# Designing a minibinder for a LAGLIDADG homing endonuclease domain

The site on this LAGLIDADG homing endonuclease domain-containing protein posed a mixed chemical problem: a binder had to cover greasy helical side chains while accommodating lysines, carboxylates and a strand beside them. All structures and binding outcomes here were computed predictions, not measurements.

Target sequence: MAYVAGYLDGEGCFVYINSPTIQVASVFPYTLKLFAESFGGKVKKRRPNDGIRKVYYDWRTFGDTSIDIINLTLPYLHEKKQQAELMLLMRKAKKGPERDGMGAQLVAMKKIEYD

Starting 72-residue binder: DEDEDDLSPEDNRAIRRAVSEMRRYVVEGEGGESPDEFIRRIASEFPQYVSPSLVEFILAFYFIRYKRRLRQ

This is the structural model for those sequences.
Amino acid sequence: MAYVAGYLDGEGCFVYINSPTIQVASVFPYTLKLFAESFGGKVKKRRPNDGIRKVYYDWRTFGDTSIDIINLTLPYLHEKKQQAELMLLMRKAKKGPERDGMGAQLVAMKKIEYD
Amino acid sequence: DEDEDDLSPEDNRAIRRAVSEMRRYVVEGEGGESPDEFIRRIASEFPQYVSPSLVEFILAFYFIRYKRRLRQ
């Protein structure tokens, strides 16, 4: 439990547009491949055009899979716990202004995290 | 479609085998291994890919999905 929570706190990104999404990026593909085989999805190689970042790998999961991972990790999350809680609330909300407001809140939380 | 992960065929086979064993343990449930015994065995068998904590998480994930199917 704590390993994946620590990994998500460090490398993970919680996104909610049309469905709950967990996105993980790393220069090391081993853990991402294990996640893909275990939970579903695919590992994608990314080649940045900014001349600064290295080649890295990206894995995403969606929908109920994302929610299951969030529920298992939630007690151990620290930095991103509030984001994960908001994702669970958004899943229960109907599409519309209320959920759009939660989405804006989630984006704002990510900006604070990166500062 | 193949993953774009740059892992060797050997690495890919080992990861798939480890995942298959974890899934089978939850779904089939046969044998005398306790969860702790299974976790230790898999972590020792695939030490490059999984830790005991990661095996425990993956088992919990499959257990949640397996229980959900039985309730339907």

Each design made replacements in the template, meaning the best binder up to that point.

## L54M

The L54M design was classed as affinity-enhancing in the prediction and became the template. In the binder's third helix, Leu54 had touched target Tyr3 and Leu34. Methionine kept Leu34 and reached target Val4 and Phe35, suggesting that a flexible, unbranched chain fitted this hydrophobic patch better. Binder Asp11 also gained a hydrogen bond to target Tyr30.

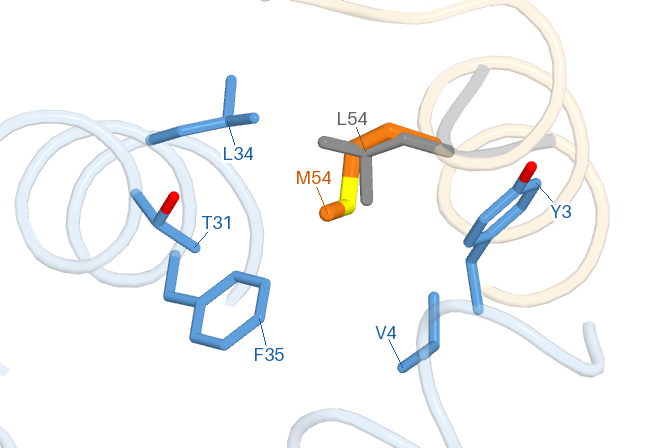
L54M, with the old side chain gray, the new one orange, and target Tyr3, Val4, Leu34 and Phe35 blue. Dashes in these pictures mark polar contacts in a single prediction; a bond that most other predictions lack is treated as absent in the text.

## E4Y, R16L and Y62I

The predicted effect of E4Y, R16L and Y62I on binding was strongly detrimental. Binder Tyr4 lost glutamate's hydrogen bond to the target Lys45 backbone. Leu16 removed a like charge near target Lys33 but sacrificed a salt bridge to target Glu37, while Ile62 lost tyrosine's hold on target Ser38. Any of these losses could have contributed.

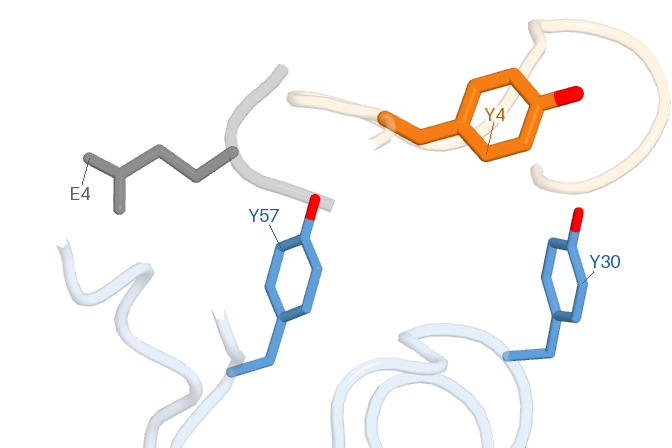
E4Y near target Tyr30 and Tyr57, with the old binder overlaid on the new pose.

## E4P

With E4P, predicted target binding diminished. Glu4, in the binder's N-terminal loop, had touched target Lys44 and hydrogen-bonded to the Lys45 backbone; proline only grazed Lys45. Neighboring binder Asp5 and Asp6 also lost packing, so the rigid ring may have distorted the loop.

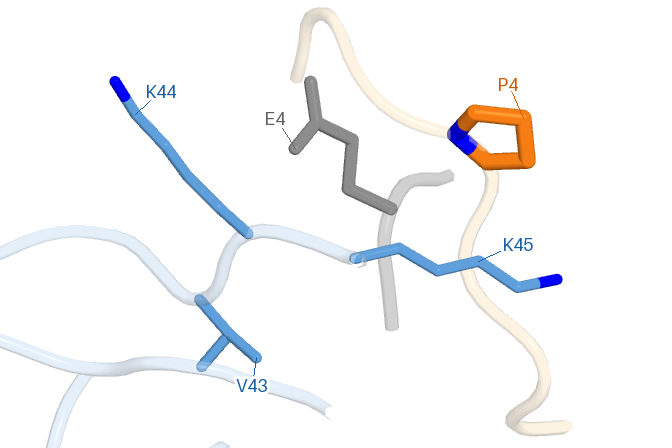
E4P beside target Val43, Lys44 and Lys45.

## R65Q

With R65Q in place, the binder appeared to match the template's predicted affinity, and the replacement was not kept. Arg65, in the binder's third helix, had only skimmed target Phe39, Thr65 and Asp68. Glutamine still brushed Asp68, and there was apparently little to lose.

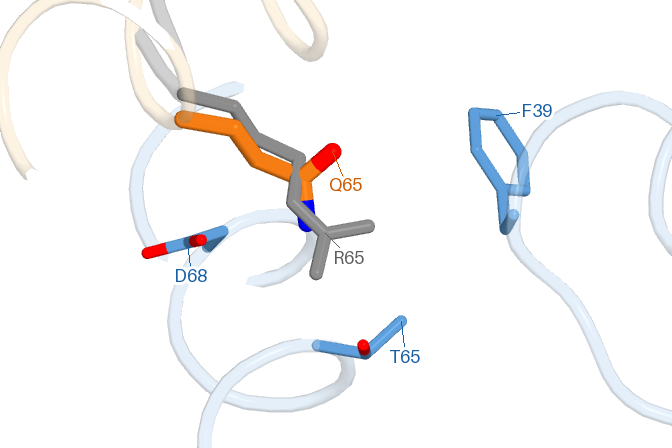
R65Q near target Phe39, Thr65 and Asp68.

## F61Y

Carrying F61Y, the design was predicted to bind much like the template, which stayed unchanged. On the binder's third helix, tyrosine added a hydrogen bond to target Thr65 but lost phenylalanine's contacts with target Ile69 and Leu72. The polar gain may have offset the hydrophobic loss.

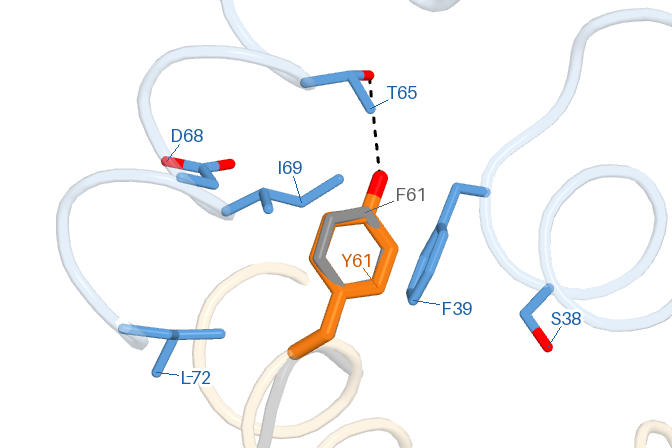
F61Y among target Phe39, Thr65, Asp68, Ile69 and Leu72.

## S53N, F57K and I64R

The S53N, F57K and I64R design was classed as sharply reducing predicted affinity. Binder Phe57 had nestled among target Met1, Val4, Phe39, Ile69, Leu72 and Thr73; lysine offered only a hydrogen bond to the Met1 backbone. Putting charge in that greasy pocket was a plausible cause, though not an isolated one: binder Asn53 lost serine's hydrogen bond to target Met1, and Arg64 scarcely reached target Leu72, where isoleucine had rested.

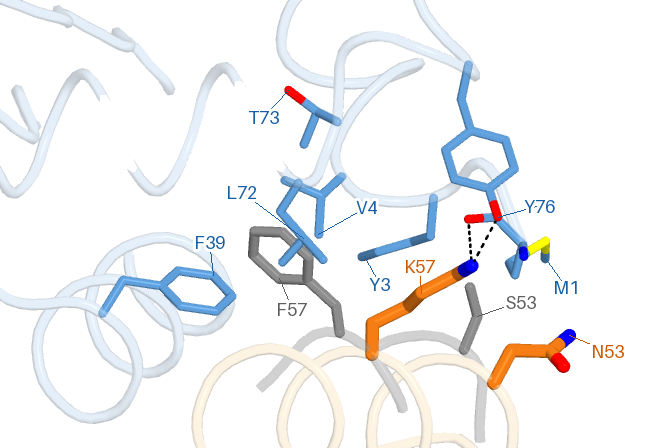
F57K and S53N with target Met1, Tyr3, Val4, Phe39 and Leu72.

## E4M, V19H and V50M

The computed effect of E4M, V19H and V50M on binding was severely detrimental. Binder Glu4 had engaged target Lys44 and Lys45, Val19 had touched target Glu37, and Val50 had covered target Leu34. The new binder could not be placed reliably, so its contacts offered no explanation.

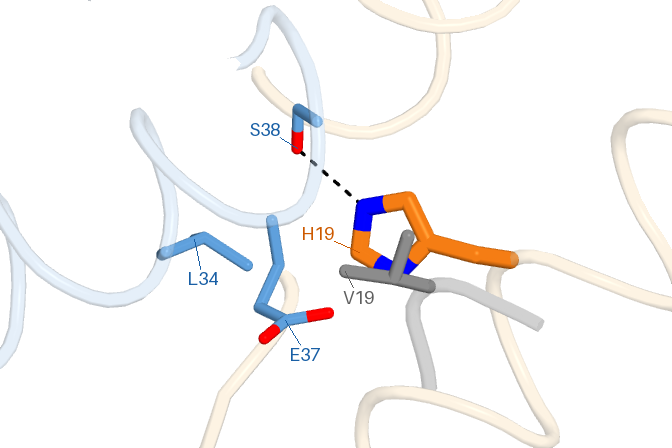
V19H with target Leu34, Glu37 and Ser38.

## D5G

With D5G, modeled target binding weakened. Binder Asp5 had formed a salt bridge with target Lys33 and leaned on Val43, whereas glycine only grazed target Tyr57. Losing the charge and adding flexibility probably loosened the loop.

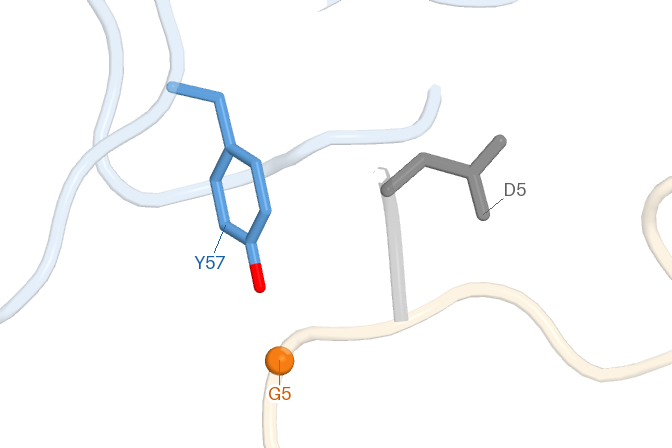
D5G near target Tyr57, with the old binder overlaid on the new pose.

## V19L

With V19L in place, the binder appeared to fall far below the template in predicted binding. Val19, in its first helix, had touched target Glu37, and leucine additionally reached target Leu34 and Ser38. However, binder Ile15 lost contact with target Leu34, and binder Asn12 and Arg23 lost hydrogen bonds. The extra bulk may have wedged the helix away.

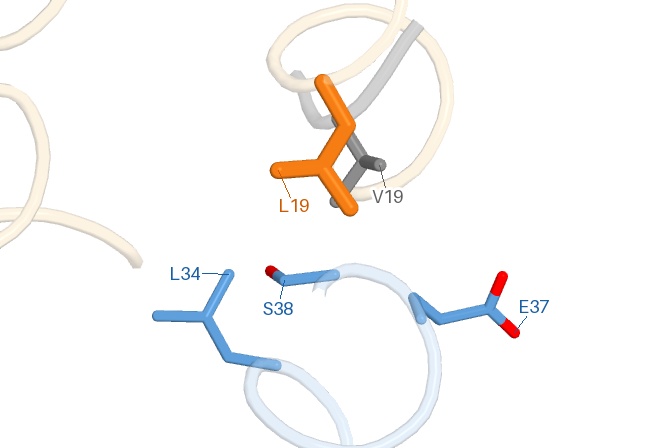
V19L against target Leu34, Glu37 and Ser38.

## D6A, I58S and I64K

Carrying D6A, I58S and I64K, the design was expected to be a much weaker binder than the template. The replacements removed a carboxylate paired with target Lys45, an isoleucine covering target Leu34, Ser38 and Phe39, and another against target Leu72. No dependable bound structure emerged, and their effects could not be separated.

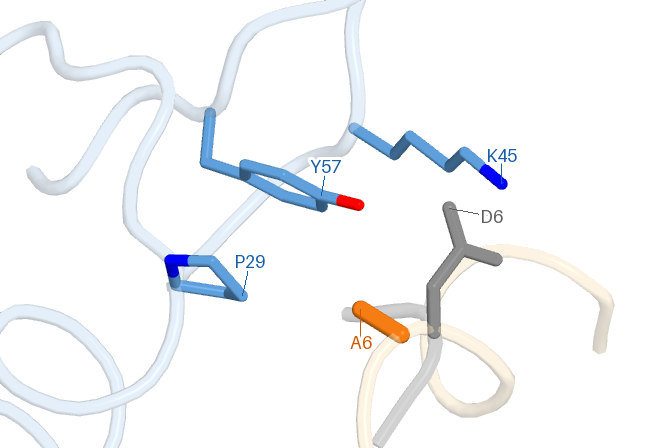
D6A with target Pro29, Lys45 and Tyr57.

## F61V

The F61V design was classed as enhancing predicted affinity and became the template, retaining L54M. Binder Phe61 had spanned target Phe39, Thr65, Asp68, Ile69 and Leu72; valine kept only Phe39. Although some other contacts also disappeared, binder Phe57 reached target Phe35, Tyr62 reached target Phe39, and Arg23 hydrogen-bonded to the target Ser38 backbone. Since tyrosine had been neutral, removing the bulky ring perhaps let neighboring residues settle better.

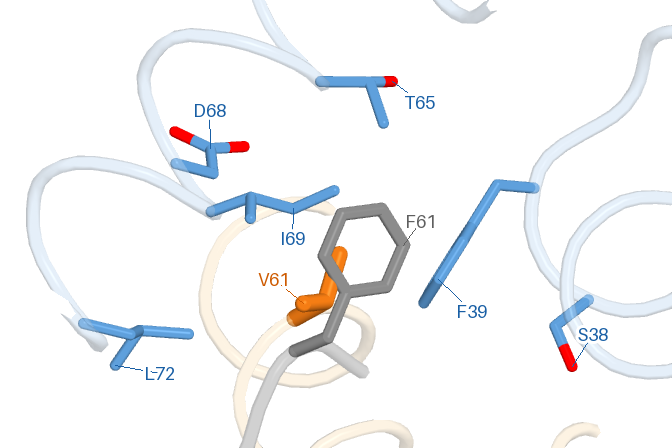
F61V with target Phe39, Thr65, Asp68, Ile69 and Leu72.

## D3E, S53D and A60K

The predicted effect of D3E, S53D and A60K on binding was favorable, and all three entered the template. Binder Asp3 had lacked a stable partner, but the longer glutamate formed a salt bridge with target Lys33 and touched Lys42 and Val43. Binder Asp53 hydrogen-bonded to the backbone of target Met1 and Tyr3, where serine had merely brushed Tyr3. Binder Lys60 kept alanine's contact with target Leu72 and extended to Met1.

Binder Glu4 also gained a salt bridge to target Lys45. None of these replacements was tried alone, so the credit belonged to the set.

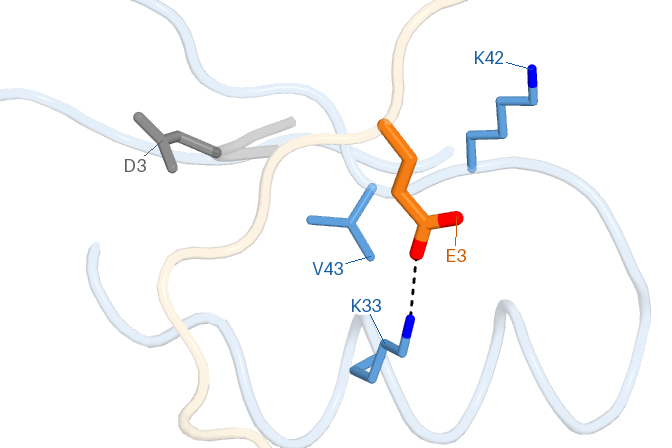
D3E beside target Lys33, Lys42 and Val43, with the old binder overlaid on the new pose.

## V19H

With V19H alone, predicted target binding fell steeply. Histidine retained valine's contacts with target Glu37 and Ser38 and added a hydrogen bond to the Glu37 backbone. Yet binder Glu4 lost its backbone pairing with target Val43 and Lys45. As with leucine, a larger residue here seemed to disturb contacts elsewhere.

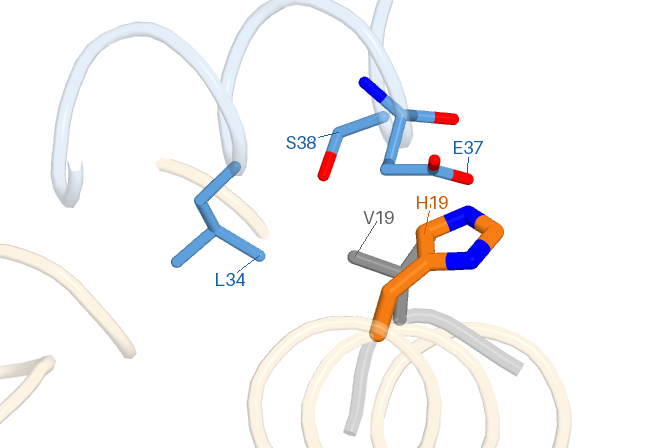
V19H beside target Leu34, Glu37 and Ser38.

## L7E

With L7E in place, the binder appeared to underperform the template badly in the prediction. Its loop residue Leu7 had rested against target Pro29, Tyr30 and Lys33. Glutamate instead paired with target Lys45, while binder Glu3 lost its salt bridge and Glu4 its backbone bond to target Val43. Leucine probably served as the loop's hydrophobic anchor.

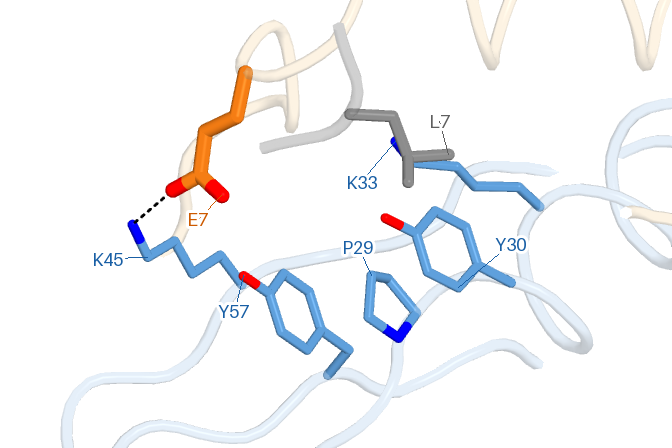
L7E with target Pro29, Tyr30, Lys33, Lys45 and Tyr57.

## E2V

Carrying E2V, the design was probably no different from the template in computed affinity and was set aside. Binder Glu2 had only grazed target Lys44, and valine made similarly faint contact with target Val43 and Lys44, consistent with a peripheral position.

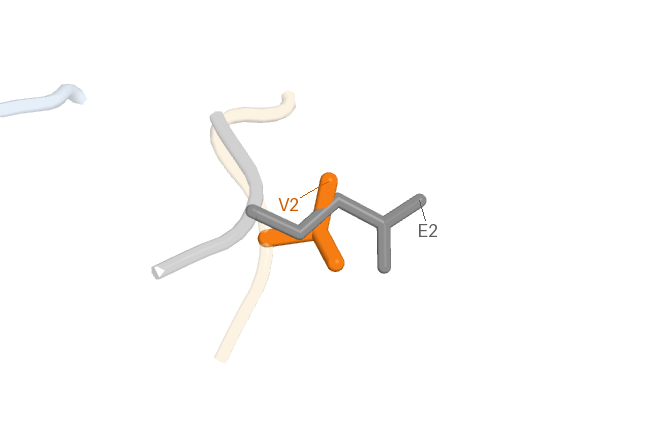
E2V, with no target residue close enough to draw.

## I58R

The I58R design was classed as strongly affinity-reducing in the prediction. Ile58, in the binder's third helix, had covered target Leu34, Ser38 and Phe39. No trustworthy complex emerged with arginine, presumably because a long, charged chain suited this largely nonpolar surface poorly.

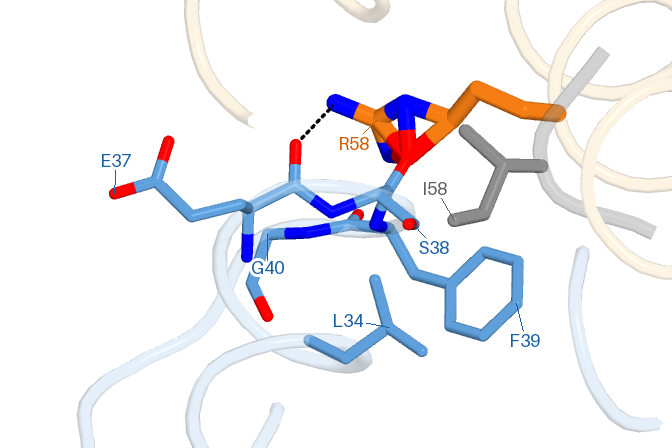
I58R with target Leu34, Glu37, Ser38 and Phe39.

## D6E

The modeled effect of D6E on binding was detrimental. Glutamate preserved the salt bridge to target Lys45 but lost aspartate's hydrogen bond to target Tyr57. Binder Glu3 also lost its salt bridge, and Glu4 its backbone pairing, suggesting that one extra methylene pushed the loop out of alignment.

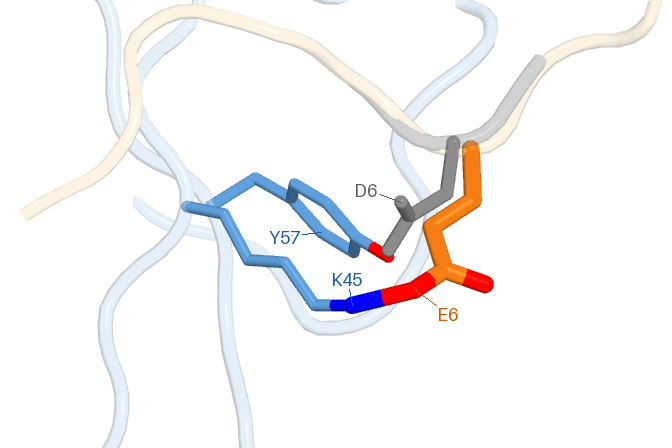
D6E beside target Lys45 and Tyr57.

## L54M, F61V, D3E, S53D and A60K together

The best design carried these five replacements. It was predicted to bind far better than the starting binder, with a confidently modeled interface.

Final sequence: DEEEDDLSPEDNRAIRRAVSEMRRYVVEGEGGESPDEFIRRIASEFPQYVSPDMVEFILKVYFIRYKRRLRQ

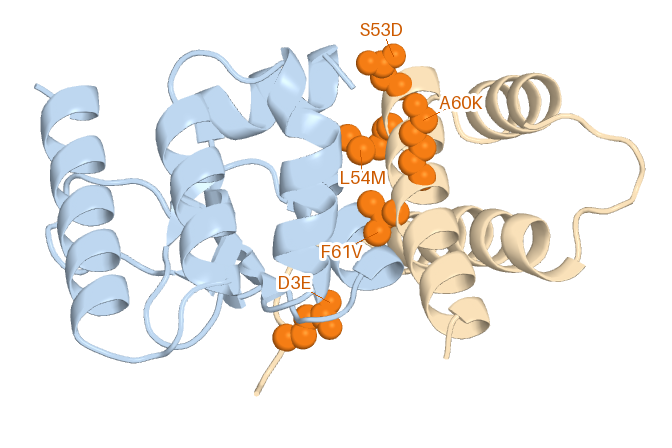
The final complex, with the target pale blue, the binder pale orange and the replaced side chains as orange spheres.

The predictions favored a hydrophobic core on the binder's third helix: flexible Met54, aromatic Phe57 and branched Ile58 over the target surface around Val4, Leu34 and Phe39. Compact valine was preferred at binder positions 19 and 61. Binder Asp53 and Lys60, both beside the target's N-terminus, were favored as a set with Glu3.

The binder's loop did best with acidic Glu3, Glu4, Asp5 and Asp6 facing target Lys33, Lys45 and Arg47, supported by hydrophobic Leu7 on the binder. Its positions 2 and 65 tolerated the replacements tried. The predictions argued against charge at binder positions 7, 58 and probably 57, extra bulk at 19, proline at 4, glycine at 5 and a longer acid at 6. A new local contact tended not to help when it came at the expense of the surrounding fit.